# A helical minibinder against a Pseudomonas nuclease

The target was an ATP-dependent nuclease from Pseudomonas, possibly a single domain of the full protein.

Target sequence: MKIRKLKIKNFRGVRKLEWSLPKARIFCPIGKGDSSKSTILDAIRYAFHPQWNLTLSDSDFYQCKIDDSISIEVTIGDLVDDFCSLNKYGYYLRGWDRDALELTDEPDDHLENVLTIRFTVEKDLEPKWVVVCDRSPEGIPFEQADRNTVSVGLIVA

Starting binder, 65 residues: SGESREDFEELKAEFLELARLFGIEDSEIIEFARRYRELLIELDPEDADFYERAYEEFERERRAQ

Modelled complex:
Amino acid sequence: MKIRKLKIKNFRGVRKLEWSLPKARIFCPIGKGDSSKSTILDAIRYAFHPQWNLTLSDSDFYQCKIDDSISIEVTIGDLVDDFCSLNKYGYYLRGWDRDALELTDEPDDHLENVLTIRFTVEKDLEPKWVVVCDRSPEGIPFEQADRNTVSVGLIVA
Amino acid sequence: SGESREDFEELKAEFLELARLFGIEDSEIIEFARRYRELLIELDPEDADFYERAYEEFERERRAQ
């Protein structure tokens, strides 16, 4: 499994980042130098955290403003076949154009099948993982077992 | 402050992990490093000179391979 696109909002020193490699958009780049080195990797790790006891604090929020929810969206490709099943996440499949570096909200036979995982933390500090698309932005739960599958698949691949 | 060889090696290790996570091929690794430098400079402009030198050193190392 591989990452195709990353969006970060209100996480540590990052107000807003949208990164579809190789290009990135930063709308409010107020980062501390020390935290920026690990913040992107930690955002990815939190989006696929396999443990149900992930602990966050006020310091994980942009400028410690807990009213501005943390949002991390990771679009993954090179999917395992099980994720593409209609009994799992098949209805949430999107298309990734590797040449244009563009995401389409519907799968296409000429595009890579991808899924978008949204990790959110509100002021109650309770993390939430969902599979989303523009057709269904409220999404469905991204289960712990599937987070573990992605976490292992990112390490091995 | 003067950045050390240890600081360069830490940045390089982080970059190589990101490259692996995004599935960046060896033929694209230098371009990806250039883009990562641009991102780091936007996030942390105070260390821009370090990020420029780190990219130049990485590119030089890769071309020597």

The target's site combined strand residues (Ile3, Leu6, Leu17, Trp19, Leu21) with helical ones (Ile40, Leu41, Ile44, Leu154), bordered by loops bearing Pro22, Ile26, Asp34, Lys37 and Arg98. The binder addressed it with two helices. All structures here were modelled, so every effect on binding is a prediction rather than a measurement. Each variant was built on, and compared with, the best design so far, called the incumbent.

## 1. Positions 22 and 24

The first variant had leucine in place of the binder's Phe22 and valine in place of Ile24. Phe22, in the first helix, had packed against target Ile3, Trp19 and Leu21, while Ile24, in the following loop, only grazed target Leu21.

Predicted binding was much weaker, and no reliable pose emerged. Leucine is hydrophobic but lacks a broad aromatic face, so it may have underfilled the space beside target Trp19, although the two mutations were not separated.

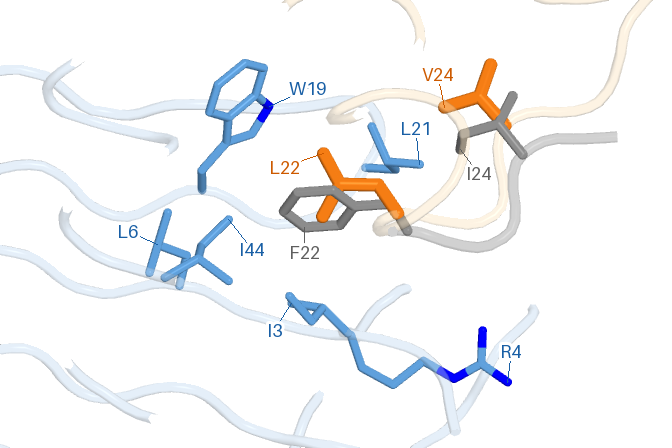
Leucine at 22 and valine at 24 near target Ile3, Trp19 and Leu21, with old side chains gray, new ones orange and target residues blue. Dashes in these pictures mark polar contacts in a single prediction; the text counts only contacts that most of the models share.

## 2. Positions 18, 22 and 39

Alanine went in place of Leu18, valine in place of Phe22 and asparagine in place of Leu39. Leu18 had touched target Ile40 and Leu41, Phe22 the strand residues, and Leu39, in the second helix, target Trp19, Ile26 and Ile40.

The result was a large predicted loss, with no dependable placement of the binder. Shrinking two nonpolar side chains and making another polar probably stripped away too much hydrophobic packing.

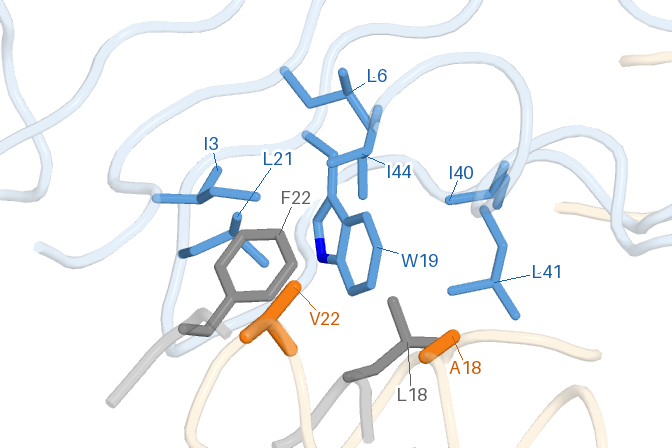
Valine at 22 and alanine at 18 beside target Trp19, Leu21, Ile40 and Leu41.

## 3. Positions 20, 22 and 43

This variant carried tyrosine in place of Arg20, proline in place of Phe22 and tyrosine in place of Leu43. Arg20 had hydrogen-bonded to target Lys2, Leu154 and Ile155, Phe22 had met target Trp19 and its neighbours, and Leu43 had rested on target Ile26 and Ser36.

It was far inferior by the score, and its pose was uncertain. Proline removes both the ring and a backbone hydrogen-bond donor, making it a plausible cause, but either tyrosine could have contributed.

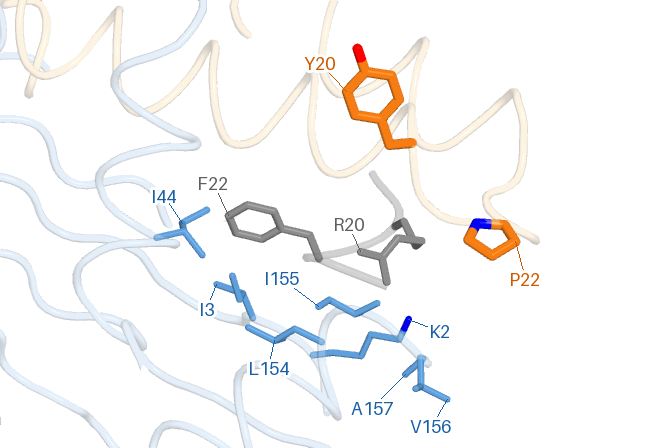
Tyrosine at 20 and proline at 22, superimposed on the earlier pose, near target Lys2, Ile3, Leu154 and Ile155.

## 4. Positions 23 and 35

Glutamine was put in place of Gly23, a loop residue that brushed target Lys2 and Arg98, and lysine in place of Arg35, which had packed on target Pro22 and hydrogen-bonded to its backbone.

The modelled interaction got weaker, and the binder could not be placed with confidence. Glycine permits backbone angles that strain other residues, so the turn may have suffered. Lysine's share in the loss was unresolved.

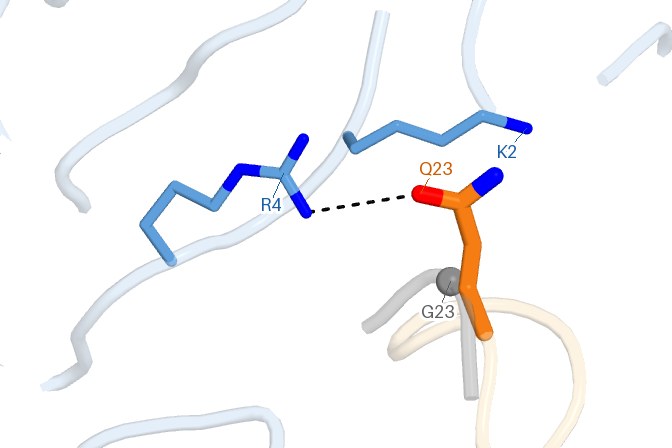
Glutamine at 23 beside target Lys2 and Arg4.

## 5. Positions 14 and 17

The first helix received aspartate in place of Glu14 and asparagine in place of Glu17. Both glutamates had touched target Leu41, and Glu14 had also packed on target Lys37 and hydrogen-bonded to the backbone of target Ser38.

Predicted binding was essentially unchanged. Asp14 kept only target Leu41, and Asn17 made no lasting contact. Elsewhere, Arg35 gained a hydrogen bond to target Ala24, while Arg20 left target Ile155 and Leu39 left target Ile26. The glutamates' contacts were apparently dispensable.

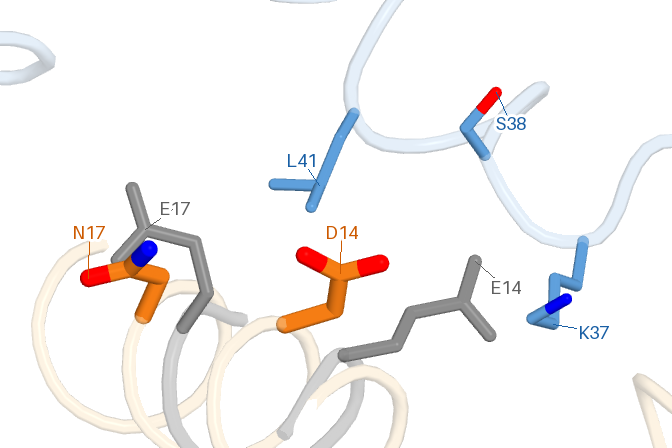
Aspartate at 14 and asparagine at 17 near target Lys37, Ser38 and Leu41.

## 6. Positions 14 and 43

Lysine in place of Glu14 reversed the charge beside target Lys37, Ser38 and Leu41. With it came phenylalanine in place of Leu43, which had touched target Ile26 and Ser36.

The variant was about level with the incumbent by the score. Lys14 retained target Leu41, and Phe43 reached target Val14, Leu17 and Ser36. The binder's Ile24 and Tyr51 gained packing, but its Tyr36 lost target Trp19. These changes may have offset one another, and the starting design remained the incumbent.

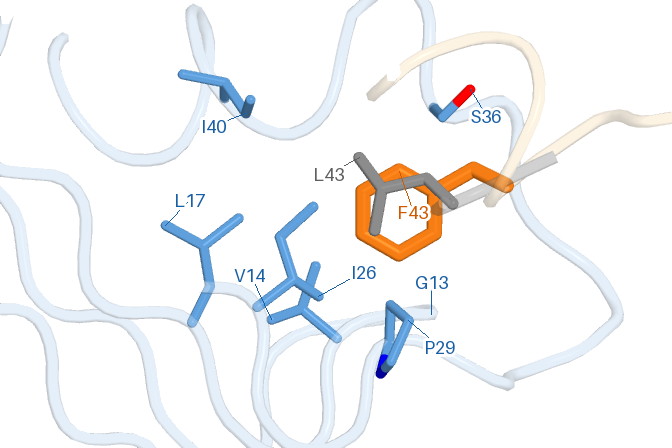
Phenylalanine at 43 among target Val14, Leu17, Ile26 and Ser36.

## 7. Positions 22 and 39

Tyrosine was introduced in place of both Phe22 and Leu39, each of which had packed against target Trp19 and nearby aliphatic residues.

A predicted loss followed, without a trustworthy pose. Tyrosine preserved the ring at 22 but added a hydroxyl that may have lacked a partner, and at 39 it may have been too bulky.

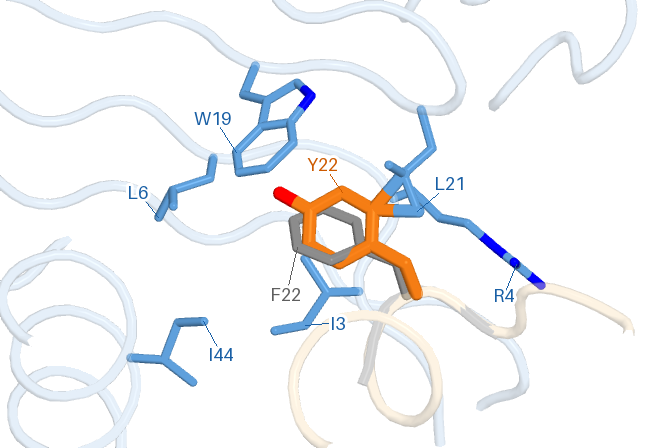
Tyrosine at 22 near target Ile3, Leu6, Trp19 and Leu21.

## 8. Positions 35 and 39

The second helix received serine in place of Arg35, the partner of target Pro22, and isoleucine in place of Leu39, which had lain against target Trp19, Ile26 and Ile40.

Predicted binding was stronger, and this variant became the incumbent. Ser35 touched target Trp19, and Ile39 packed on target Leu17, Trp19, Ala24 and Ile26. Phe22 now reached target Leu6, Ile24 packed on target Leu21, and Glu28 formed a salt bridge with target Arg98, although Leu43 lost target Ser36. A small side chain one helical turn from a compact, branched one perhaps let the helix settle better against the strands.

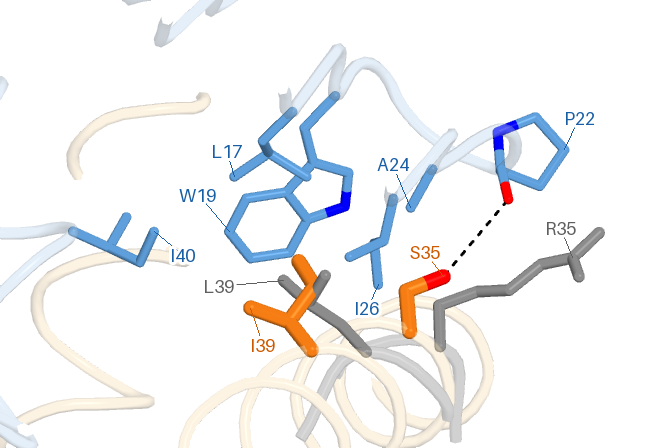
Isoleucine at 39 and serine at 35 by target Leu17, Trp19, Pro22, Ala24 and Ile26.

## 9. Positions 31 and 38

Valine went in place of Glu31, which had packed on target Pro22, and isoleucine in place of Glu38, which had scarcely reached target Ile26.

The modelled interaction got much weaker, leaving no credible pose. Such modest contacts did not explain so large a loss. Exchanging charged, helix-friendly residues for beta-branched hydrophobic ones may have unsettled the second helix.

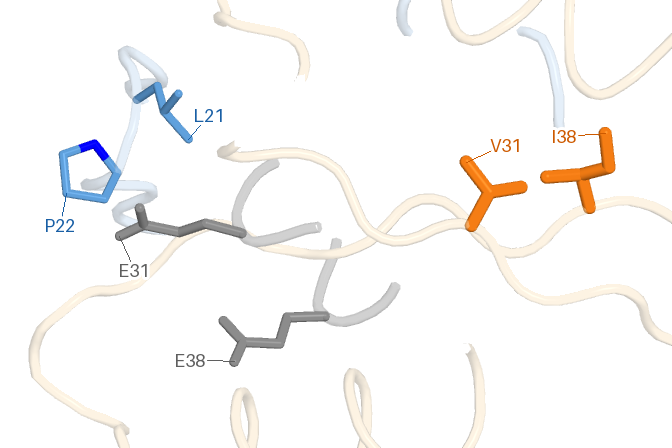
Valine at 31 and isoleucine at 38, overlaid on the earlier pose, with target Leu21 and Pro22.

## 10. Positions 14 and 47

Aspartate was tried again in place of Glu14, which now hydrogen-bonded to target Ser38 and touched target Leu41. Glutamate went in place of Asp47, a loop residue with no persistent target contact.

There was no appreciable predicted gain or loss. Asp14 kept the packing but lost the hydrogen bond, Glu47 stayed clear, and the binder's Leu21 picked up target Ile155. Again the bond to target Ser38 seemed expendable.

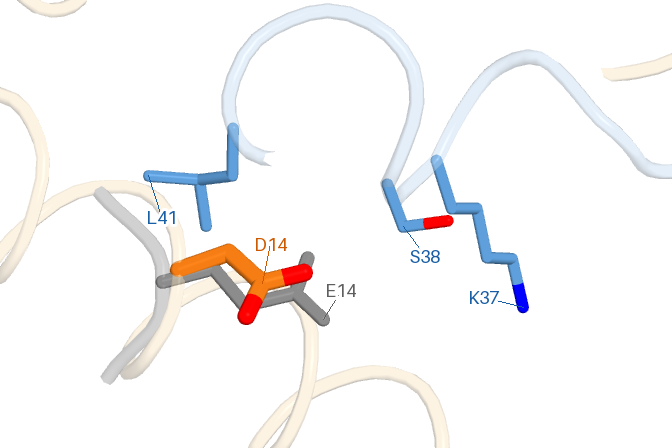
Aspartate at 14 beside target Lys37, Ser38 and Leu41.

## 11. Positions 14, 42 and 44

This variant had arginine in place of Glu14, arginine in place of Glu42 and asparagine in place of Asp44. Glu14 had contacted target Ser38 and Leu41, Glu42 had packed on target Ile26, and Asp44, in a loop, had lightly touched target Lys32 and Ser35.

It was superior by the score and replaced the incumbent. Arg14 packed on target Lys37 and Leu41 and hydrogen-bonded to the backbone of the former. Arg42 kept target Ile26, which Glu38 also engaged, while Ile39 lost target Ala24. Asn44 packed on target Asp34 and hydrogen-bonded to its backbone.

A neutral amide probably suited that acidic neighbour better than a carboxylate. Since lysine at 14 had brought no evident benefit, any contribution from Arg14 more likely reflected reach and hydrogen bonding than charge alone. No mutation could be credited individually.

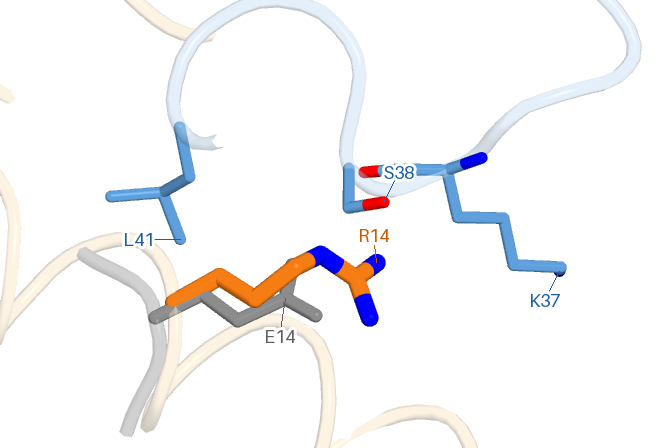
Arginine at 14 alongside target Lys37, Ser38 and Leu41.

## 12. Positions 17 and 24

Leucine was put in place of the binder's Glu17, which had packed on target Leu41, and valine in place of Ile24, which had packed on target Leu21.

The modelled interaction got stronger, and both mutations were carried forward. Each new residue kept its predecessor's partner, so any explanation lay in the quality of the contact: leucine plausibly matched target Leu41 better than a charged side chain. Valine at 24 was evidently tolerable here, which pointed toward position 22 as the source of the first variant's loss.

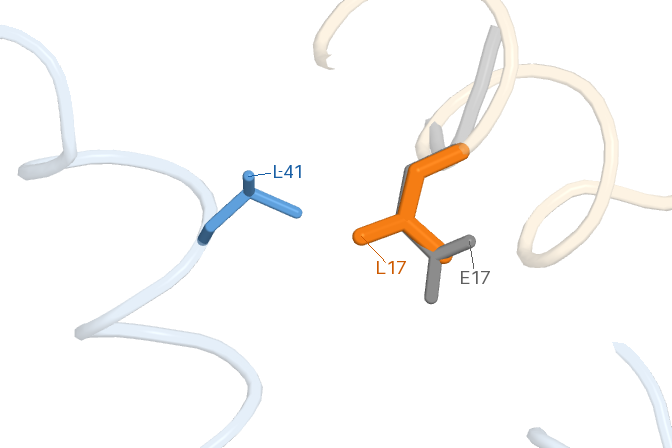
Leucine at 17 next to target Leu41.

## 13. Positions 2 and 22

Histidine went in place of Gly2, which had no regular contact with the target, and asparagine in place of Phe22, by now packed against target Ile3, Leu6, Trp19 and Leu21.

The predicted loss was large, and no convincing pose was found. With position 2 outside the interface, the likelier cause was a small polar amide in a hydrophobic pocket.

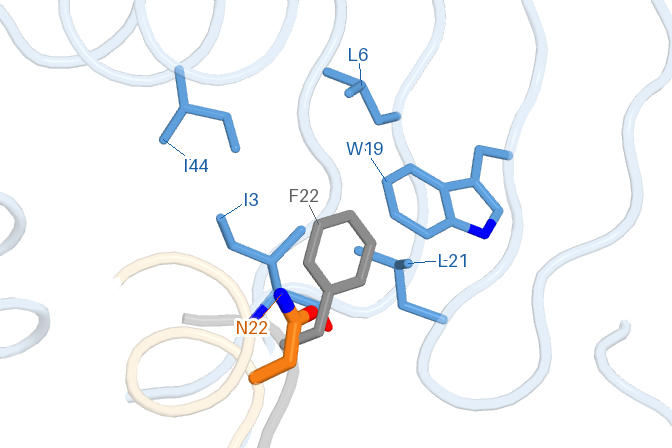
Asparagine at 22 amid target Ile3, Leu6, Trp19 and Leu21.

## 14. Positions 32 and 39

Proline was placed in the second helix twice: in place of Phe32, which had covered target Trp19 and Leu21, and in place of Ile39, which had touched target Leu17, Trp19 and Ile26.

Predicted binding was far weaker, with the binder's position unresolved. The prolines probably disrupted the helix as well as removing its packing surface.

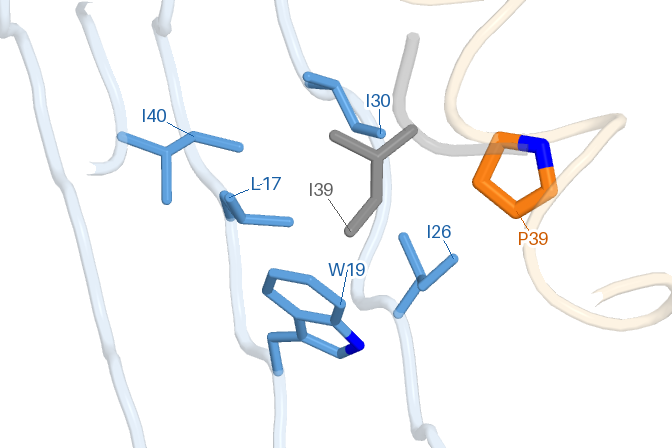
Proline at 39, mapped onto the earlier pose, near target Leu17, Trp19 and Ile26.

## 15. Positions 22, 39 and 43

The mutations were leucine in place of Phe22, methionine in place of Ile39 and phenylalanine in place of Leu43. Phe22 and Ile39 had both packed on target Trp19. Leu43 had touched target Val14 and Asp34, sharing a backbone hydrogen bond with the latter.

The variant was markedly inferior by the score and lacked a reliable pose. All the replacements were hydrophobic, suggesting that shape mattered too. Phenylalanine at 43 had been tolerated earlier, whereas leucine at 22 had already accompanied a large loss.

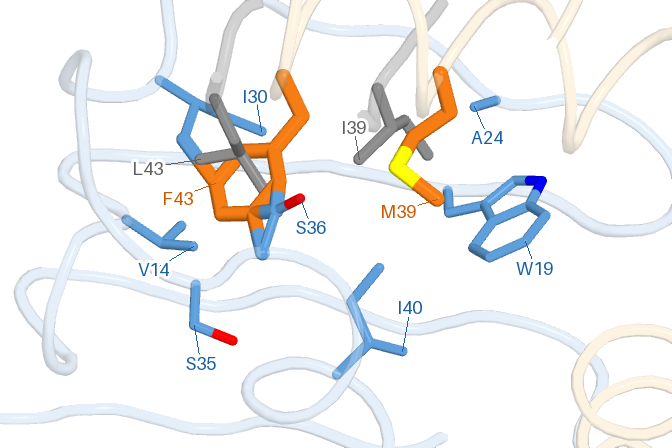
Phenylalanine at 43 and methionine at 39 near target Val14, Trp19, Ser36 and Ile40.

## 16. Positions 1, 3 and 39

Histidine in place of Ser1 and glutamine in place of Glu3 altered residues that had not engaged the target. They came with tryptophan in place of Ile39, the neighbour of target Leu17, Trp19 and Ile26.

The modelled interaction got substantially weaker. His1 and Gln3 remained uninvolved. Trp39 touched target Leu17, Ile26, Thr39 and Ile40, but not target Trp19, with which Phe22 lost its packing and Ser35 a hydrogen bond. The binder's Leu21 also left target Ile44. The large indole probably displaced the binder from its seat.

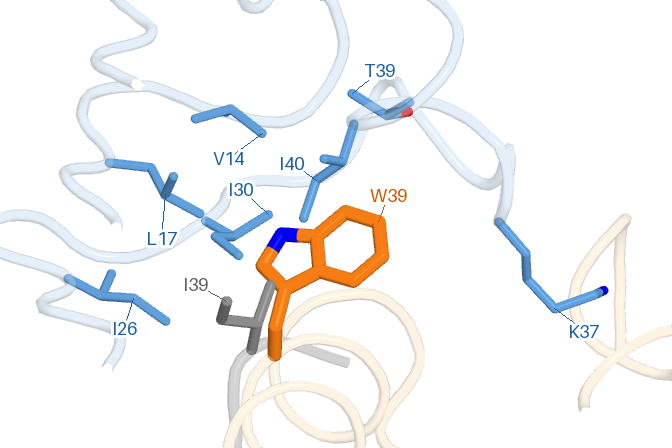
Tryptophan at 39 among target Leu17, Ile26, Thr39 and Ile40.

## The resulting design

The best design was variant 12, which included the mutations of variants 8 and 11. It was far superior to the start by the score, and its interface was predicted with confidence.

Final sequence: SGESREDFEELKARFLLLARLFGVEDSEIIEFARSYREILIRLNPEDADFYERAYEEFERERRAQ

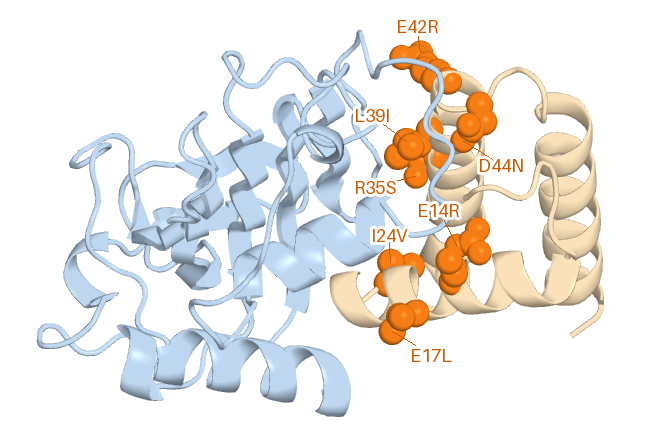
The final complex, with the target pale blue, the binder pale orange and side chains differing from the start as orange spheres.

## What the predictions favored

The interface centred on target Trp19, surrounded by the binder's Leu18, Phe22, Phe32, Ser35, Tyr36 and Ile39. The predictions favored phenylalanine at 22: every variant replacing it lost ground, although each carried other mutations. They also favored compact isoleucine at 39 together with small serine at 35.

Nonpolar side chains at binder positions 17, 18 and 21 covered target Ile40, Leu41, Ile44 and Leu154. Around them, the favored design hydrogen-bonded to the target backbone through Arg14, Arg20, Leu21, Leu43 and Asn44, and paired Glu10 and Glu28 with target Lys37 and Arg98. Position 14 accepted either charge.

The predictions argued against smaller or more polar residues at 22, bulky aromatic or polar residues at 39, and proline in either helix. More tentatively, they favored keeping Gly23 in the turn and the glutamates at 31 and 38.